# Fitting a minibinder to an Rrf2 family regulator

How can a small helical protein grip a surface that is both acidic and oily? The site on this Rrf2 family transcriptional regulator from Vagococcus lutrae sets a glutamate-rich loop beside hydrophobic side chains, and a 63-residue minibinder must accommodate both. All structures here are computer models, and binding outcomes are predicted from them rather than measured.

Target sequence: MAFSTKLSVATHMLALIAIFENEEVTSEAMAASIQTNPVVVRKLLSQLNKAGLIETSRGSGKTKLARLAQDISLYNIYNAVEKKQEVFKIHQDTNPACIVGGNIQTVLNETMNDVERHVQQALATVSLQDIVADIQRIDYAKRGK

Starting binder: SEDEEVERTAARIKPISEEAARRHGPAAGEVVTLQKMYEARQAGAPERLIRILRAFYEDFKRR

Computed backbone of the complex, before any changes:
Amino acid sequence: MAFSTKLSVATHMLALIAIFENEEVTSEAMAASIQTNPVVVRKLLSQLNKAGLIETSRGSGKTKLARLAQDISLYNIYNAVEKKQEVFKIHQDTNPACIVGGNIQTVLNETMNDVERHVQQALATVSLQDIVADIQRIDYAKRGK
Amino acid sequence: SEDEEVERTAARIKPISEEAARRHGPAAGEVVTLQKMYEARQAGAPERLIRILRAFYEDFKRR
Repeated sequence: MAFSTKLSVATHMLALIAIFENEEVTSEAMAASIQTNPVVVRKLLSQLNKAGLIETSRGSGKTKLARLAQDISLYNIYNAVEKKQEVFKIHQDTNPACIVGGNIQTVLNETMNDVERHVQQALATVSLQDIVADIQRIDYAKRGK
Repeated sequence: SEDEEVERTAARIKPISEEAARRHGPAAGEVVTLQKMYEARQAGAPERLIRILRAFYEDFKRR
């Protein structure tokens, strides 16, 4: 089973845009930083633009944040780039004559929906600015300063 | 002088970006140069150095 990396890659892209706001960060430079295919980067840029998280400056064509980094949550990014997916698959076709087999899907669906709500709430508490600040703090510590 | 220090710093940085570009392509040169600009800004470097580094960056973009 493979988990999507779209949230983390999109967050990486937005952090580049935020940190290097005075420069045009190309899709090729983003792809090089992430070490992925520029096609993947361009697809995610389209999704982020559709969600209103980035915009292209008229005239220059530069990509910039459409909101302050502090007003972009990890939940906003998640919603922009992740499809509605079954994070946890629930087995089906169980014996309906069994007290467990007849009811397990209903119970687990409700439980997984509640888990998903908690995840979304947690993502909503973390801003892109929080991520950028942590990146800068950790990088500074690594340089011995 | 400040101008001499800026020139020495830029001369030290340029080969680093060029090596990245030679090994991994122009986009790697872009990434390294962006990083050097970030470091220079954090260190309070003169704006002239930032402009020289931006010129390096723009050159890698054109390749």

Each step mutates the reference, the best design so far.

## 1. E30K

Binder Glu30, in helix 2, hydrogen-bonds to target Thr26 and rests against Ala29. True or false: E30K would cost the binder some binding.

True, predicted binding is lost. Lysine still meets Ala29 but drops the hydrogen bond, perhaps because it cannot accept one. Glutamate stays.

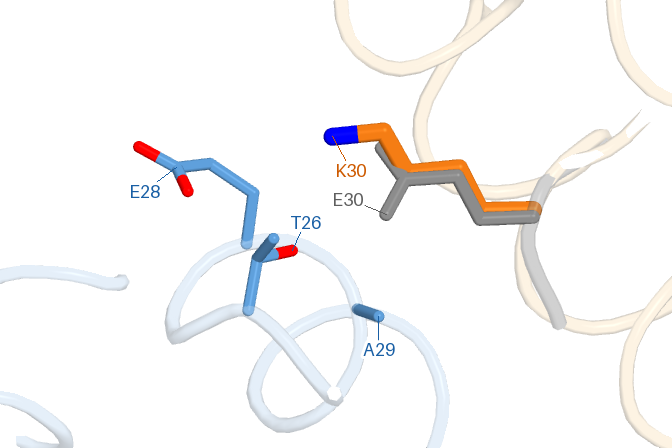
E30K near Thr26, Glu28 and Ala29, with the old side chain gray, the new one orange and target residues blue. Here and below, any dashes link polar atoms that lie close in one sampled model; the discussion ignores those that don't recur across predictions.

## 2. Y57H

Binder Tyr57, in helix 3, lies against target Glu24 and hydrogen-bonds to its backbone. What would you expect from Y57H?

Expect stronger binding, probably. Histidine keeps the backbone bond without the packing, and binder Val31 loses touch with target Ala32. These contacts do not explain the gain. Y57H enters the reference.

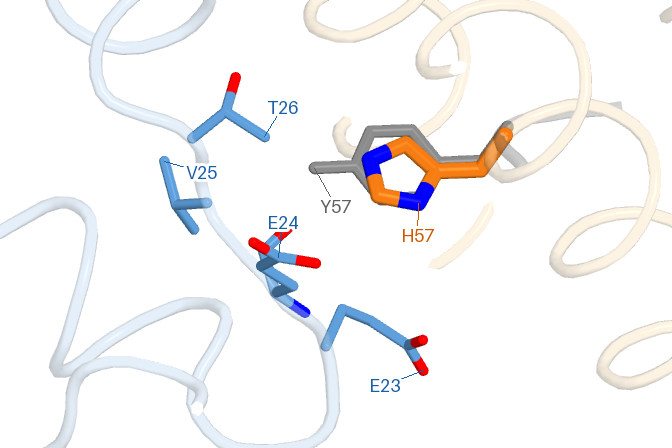
Y57H beside target Glu23, Glu24, Val25 and Thr26.

## 3. R41W

Binder Arg41, in helix 2, forms a salt bridge with target Glu23. Determine whether binding rises after R41W.

No, predicted binding falls sharply. Tryptophan finds no lasting contact, and binder His57 loses its backbone bond, although Glu30 gains packing with target Thr26. Removing Glu23's charge partner is the likely cost, and arginine stays.

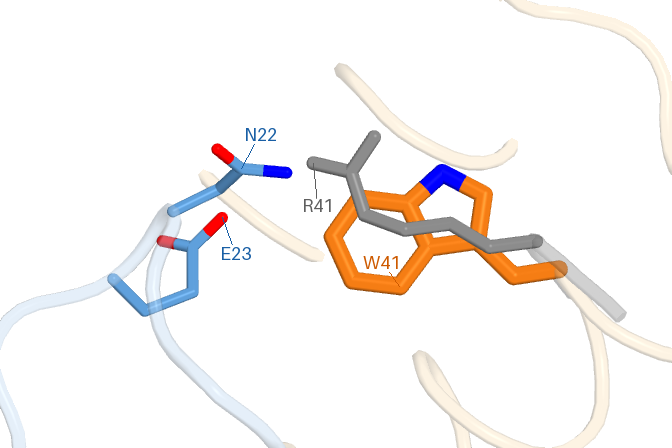
R41W with target Asn22 and Glu23.

## 4. E30Q

Binder Glu30 still engages target Thr26 and Ala29. How does the E30Q variant bind compared with the reference?

It is predicted to bind more tightly. Glutamine preserves both interactions, though binder His57's backbone bond disappears. The amide plausibly satisfies Thr26 without bringing negative charge to an acidic surface. E30Q is carried forward.

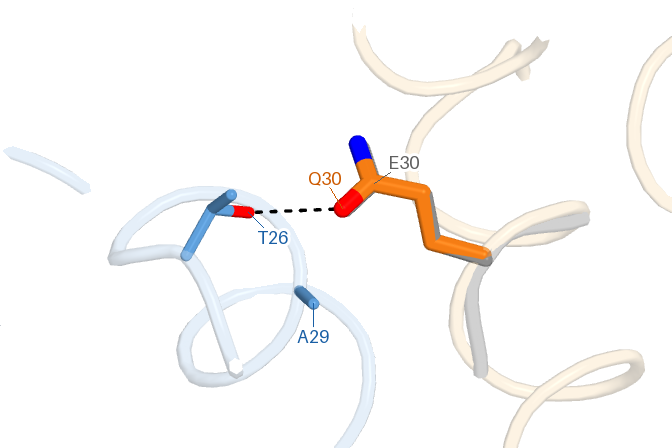
E30Q with target Thr26 and Ala29.

## 5. R54T

Binder Arg54, in helix 3, lies along target Glu23 and forms a salt bridge with it. Does R54T make the binder less sticky?

Yes, much less sticky in the prediction. Threonine holds no steady contact, and binder Leu34 parts from target Val25. A short, neutral side chain apparently cannot replace arginine's reach and charge, so the reference stands.

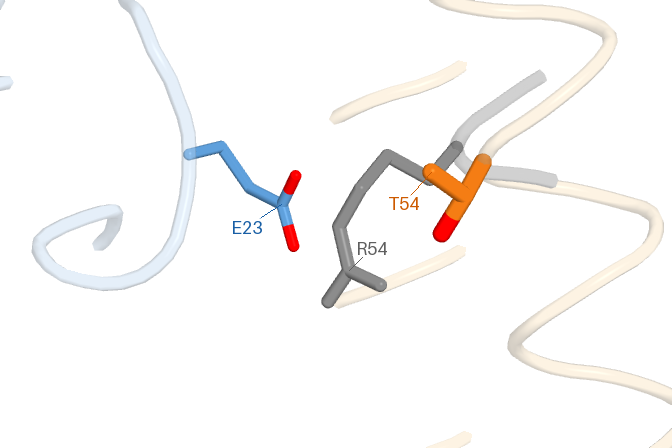
R54T near target Glu23.

## 6. R54F

True or false: R54F, which puts an aromatic ring where binder Arg54 pairs with target Glu23, would cost some binding.

True, and the predicted loss is large. The model cannot place this variant reliably, so its contacts are unknown, but phenylalanine has no charge to offer a carboxylate. Arginine remains.

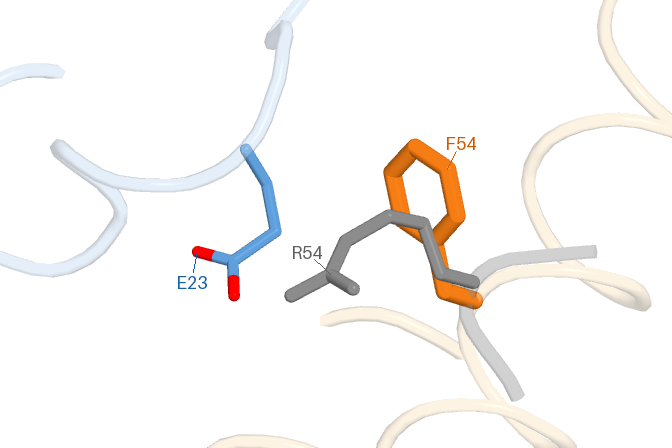
R54F near target Glu23.

## 7. S17V/H57L

Binder Ser17, in helix 1, has no stable target contact, and His57 now only grazes target Glu24. What would you expect from S17V/H57L?

Expect stronger binding, probably. Val17 makes no steady contact either, while Leu57 brushes Glu23 and Glu24. Hydrophobic side chains might stabilize the binder's fold, but neither mutation can be credited individually. Both join the reference.

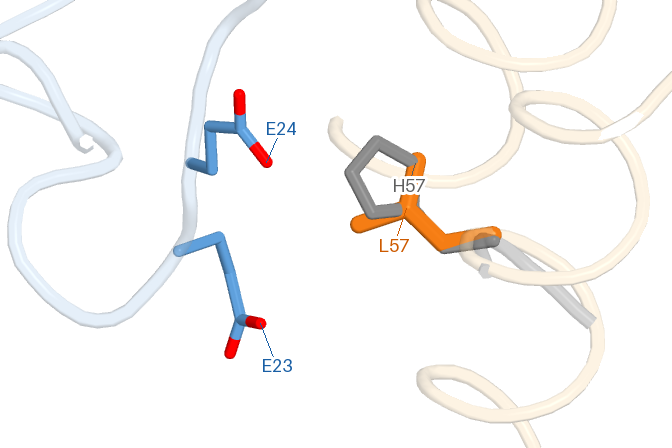
H57L beside target Glu23 and Glu24.

## 8. A27M

Binder Ala27, in helix 2, sits against target Glu28. Determine whether binding rises after A27M.

No, it falls steeply in the model. Methionine still touches Glu28, but binder Arg41 loses the contact it makes with target Asn22 in the reference. The longer side chain may crowd a close approach and shift the binder. Alanine is kept.

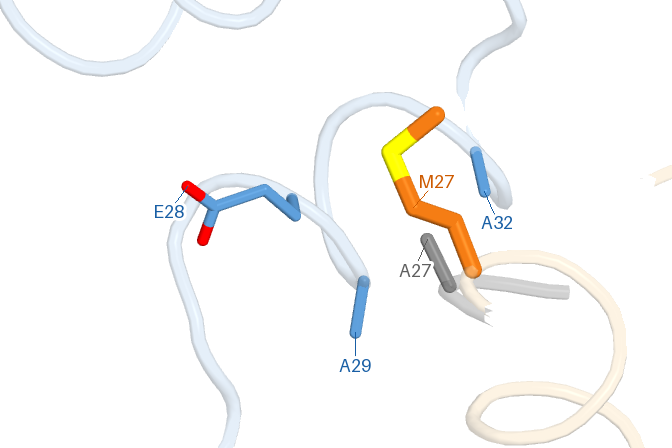
A27M with target Glu28, Ala29 and Ala32.

## 9. L34F/M37K

In binder helix 2, Leu34 nestles among target Phe20, Glu23 and Val25, and Met37 leans on Glu23. How does L34F/M37K compare with the reference?

It is predicted to bind far more weakly. Phe34 keeps the same neighbors, Lys37 adds a salt bridge to Glu23, and binder Glu39 and Gln42 gain contacts with target Arg143. However, binder Gln30 lets go of Thr26 and Ala29, and Arg41 leaves Asn22. The helix may have shifted, though this step cannot say which mutation is responsible. Neither is kept.

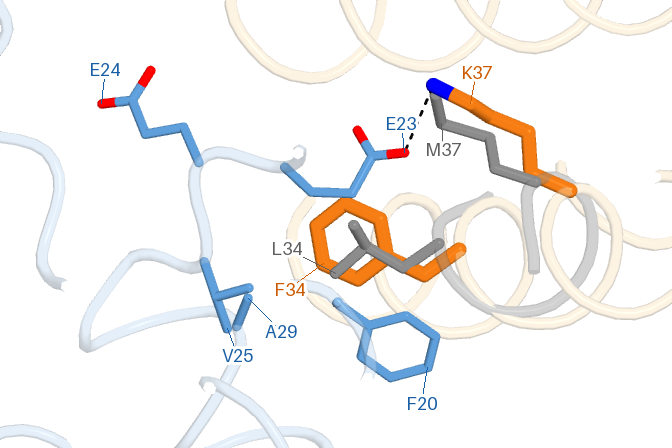
L34F/M37K among target Phe20, Glu23, Glu24, Val25 and Ala29.

## 10. R54Q

Binder Arg54 retains its salt bridge to target Glu23. With R54Q, does the binder become less sticky?

Yes, it is predicted to be less sticky. Glutamine hydrogen-bonds to Glu23, which may explain why the penalty is milder than with threonine or phenylalanine. A neutral partner still seems inferior to a charged one, and arginine stays.

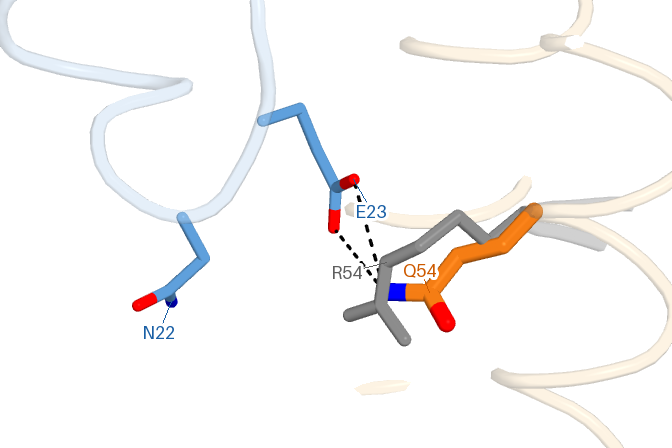
R54Q with target Asn22 and Glu23.

## 11. V17M

Binder Val17 makes no lasting contact with the target. True or false: V17M would cost some binding.

False; predicted binding is about the same. Methionine also fails to engage the target, which probably explains the indifference. The reference keeps valine.

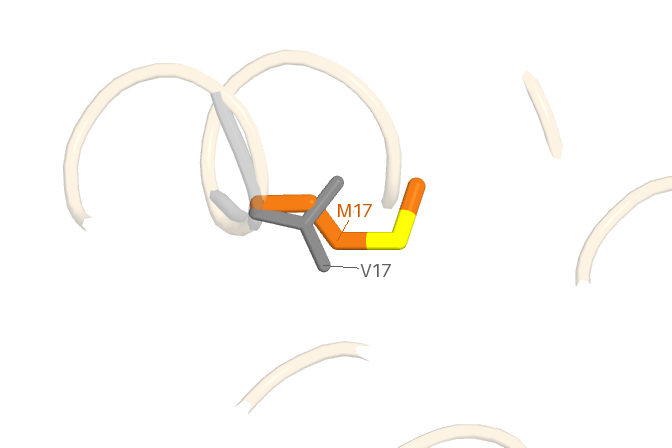
V17M, with no target residue close enough to draw.

## 12. Q35E/Y38M

In binder helix 2, Gln35 skims target Phe20 and Arg143, while Tyr38 covers Ile19 and Phe20 and hydrogen-bonds to Gln136. What would you expect from Q35E/Y38M?

Expect weaker binding, likely. Glu35 gains a salt bridge with Arg143, but Met38 retains only Phe20. Losing tyrosine's ring and hydroxyl may outweigh the new charge pair, although the effects are not separated. Both mutations are dropped.

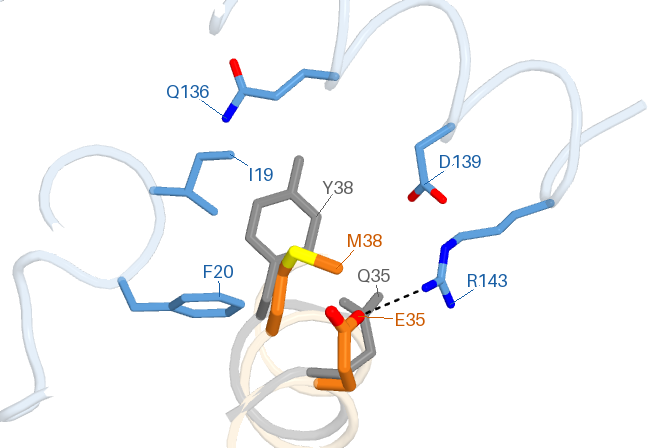
Q35E/Y38M with target Ile19, Phe20, Gln136, Asp139 and Arg143.

## 13. L34F

Binder Leu34 fits against target Phe20, Glu23 and Val25. Determine whether binding rises after L34F alone.

No, the computed binding drops sharply. The ring touches the same residues. Binder Glu39 gains packing with Arg143 and Lys61 bonds to the Glu24 backbone, while Arg41 loses Asn22. Phenylalanine may be too bulky here, and it could account for the loss in step 9 without M37K. Leucine stays.

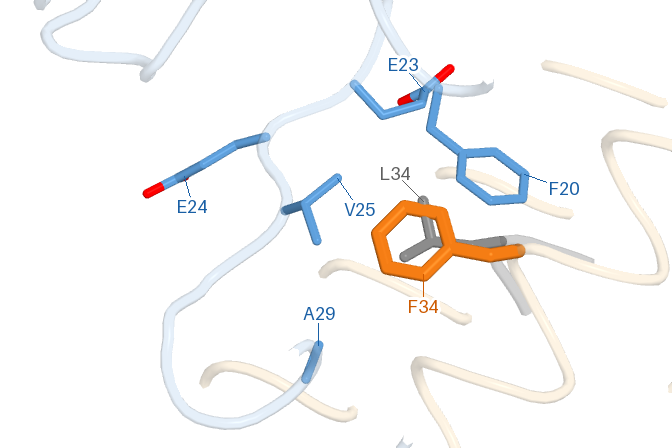
L34F among target Phe20, Glu23, Glu24, Val25 and Ala29.

## 14. Q30H

Binder Gln30 hydrogen-bonds to target Thr26 and touches Ala29. How does Q30H compare with the reference?

It binds much more weakly in the model. Histidine stays against Ala29 but bonds to the Glu24 backbone instead of Thr26, and binder Arg41 slips off Asn22. As with lysine, giving up the Thr26 bond appears costly. Glutamine remains.

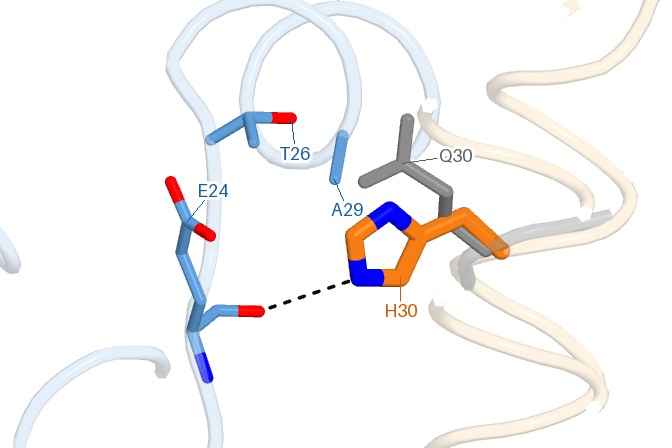
Q30H with target Glu24, Thr26 and Ala29.

## 15. L57S

Binder Leu57 only lightly touches target Glu23 and Glu24. Does L57S make the binder less sticky?

Yes, predicted stickiness falls a long way. Serine has no steady contact, and binder Arg41 loses Asn22 while Glu39 gains packing with Arg143. Such light contacts hardly explain so large a loss; leucine's bulk may support the binder's own helices. It is retained.

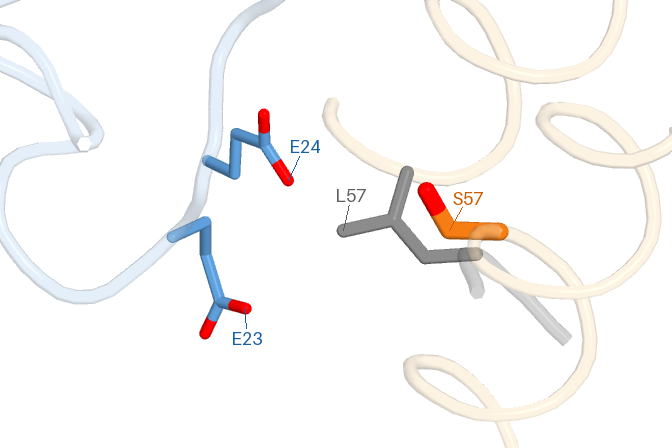
L57S near target Glu23 and Glu24.

## 16. V17L/F56M

Neither binder Val17 nor Phe56, in helix 3, holds a steady target contact. True or false: V17L/F56M would cost some binding.

False; binding is essentially retained in the prediction. Neither replacement engages the target, and both preserve hydrophobic character, which may be all these positions need. The reference is unchanged.

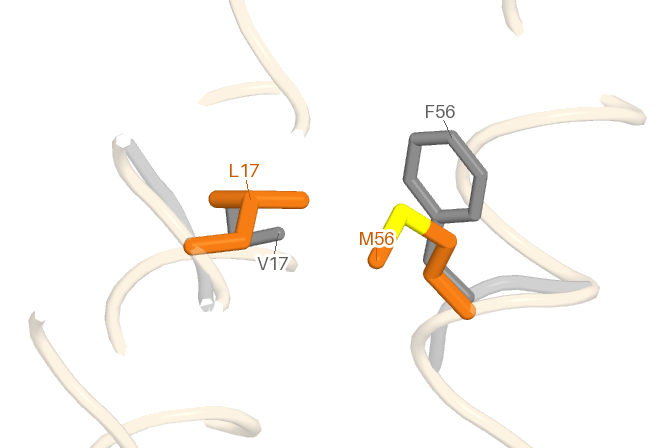
V17L/F56M, with no target residue near enough to show.

## 17. R54V

Binder Arg54 pairs with target Glu23. What would you expect from R54V?

Expect much weaker binding, likely. Valine scarcely reaches Glu23, binder Tyr38 loses its bond to Gln136, and Arg41 loses Asn22. As with the other replacements here, the missing salt bridge is the probable cause. Arginine stays.

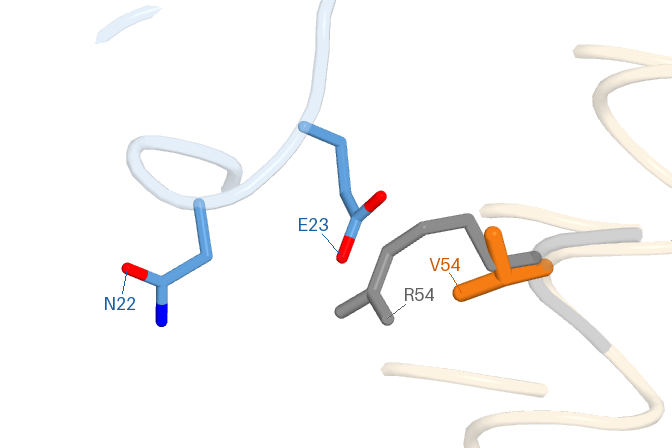
R54V with target Asn22 and Glu23.

## What this target wants

The best design emerges from step 7 and carries S17V/E30Q/Y57L relative to the start. It is predicted to bind far better, with a confidently modelled interface.

Final binder: SEDEEVERTAARIKPIVEEAARRHGPAAGQVVTLQKMYEARQAGAPERLIRILRAFLEDFKRR

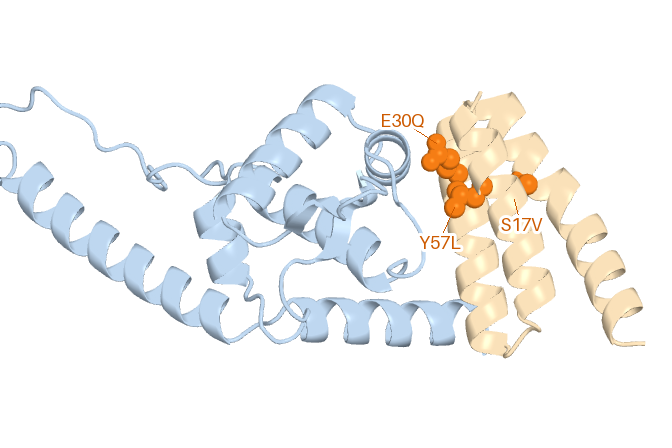
The final complex, with the target pale blue, the binder pale orange and side chains that differ from the start as orange spheres.

The predictions favor positive charge facing the acidic loop. Binder Arg41 and Arg54 both pair with target Glu23, and every replacement tried fares worse. Binder Lys61 pairs with Glu24 and Glu39 with Arg143, though neither is tested by mutation.

Along helix 2, they favor a close fit: small Ala27 against target Glu28, neutral Gln30 bonding to Thr26, and Leu34 against Phe20 and Val25. Binder Tyr38 seems worth keeping for Ile19, Phe20 and Gln136, while Val31 and Met37 complete the packing. Away from the main contacts, leucine suits binder position 57, and position 17 accepts several hydrophobic residues.

The models argue against neutralizing either arginine, adding bulk at 27 or 34, giving up the Thr26 hydrogen bond, or shrinking 57 to serine. They also caution against trusting a new salt bridge when existing contacts are lost along with it.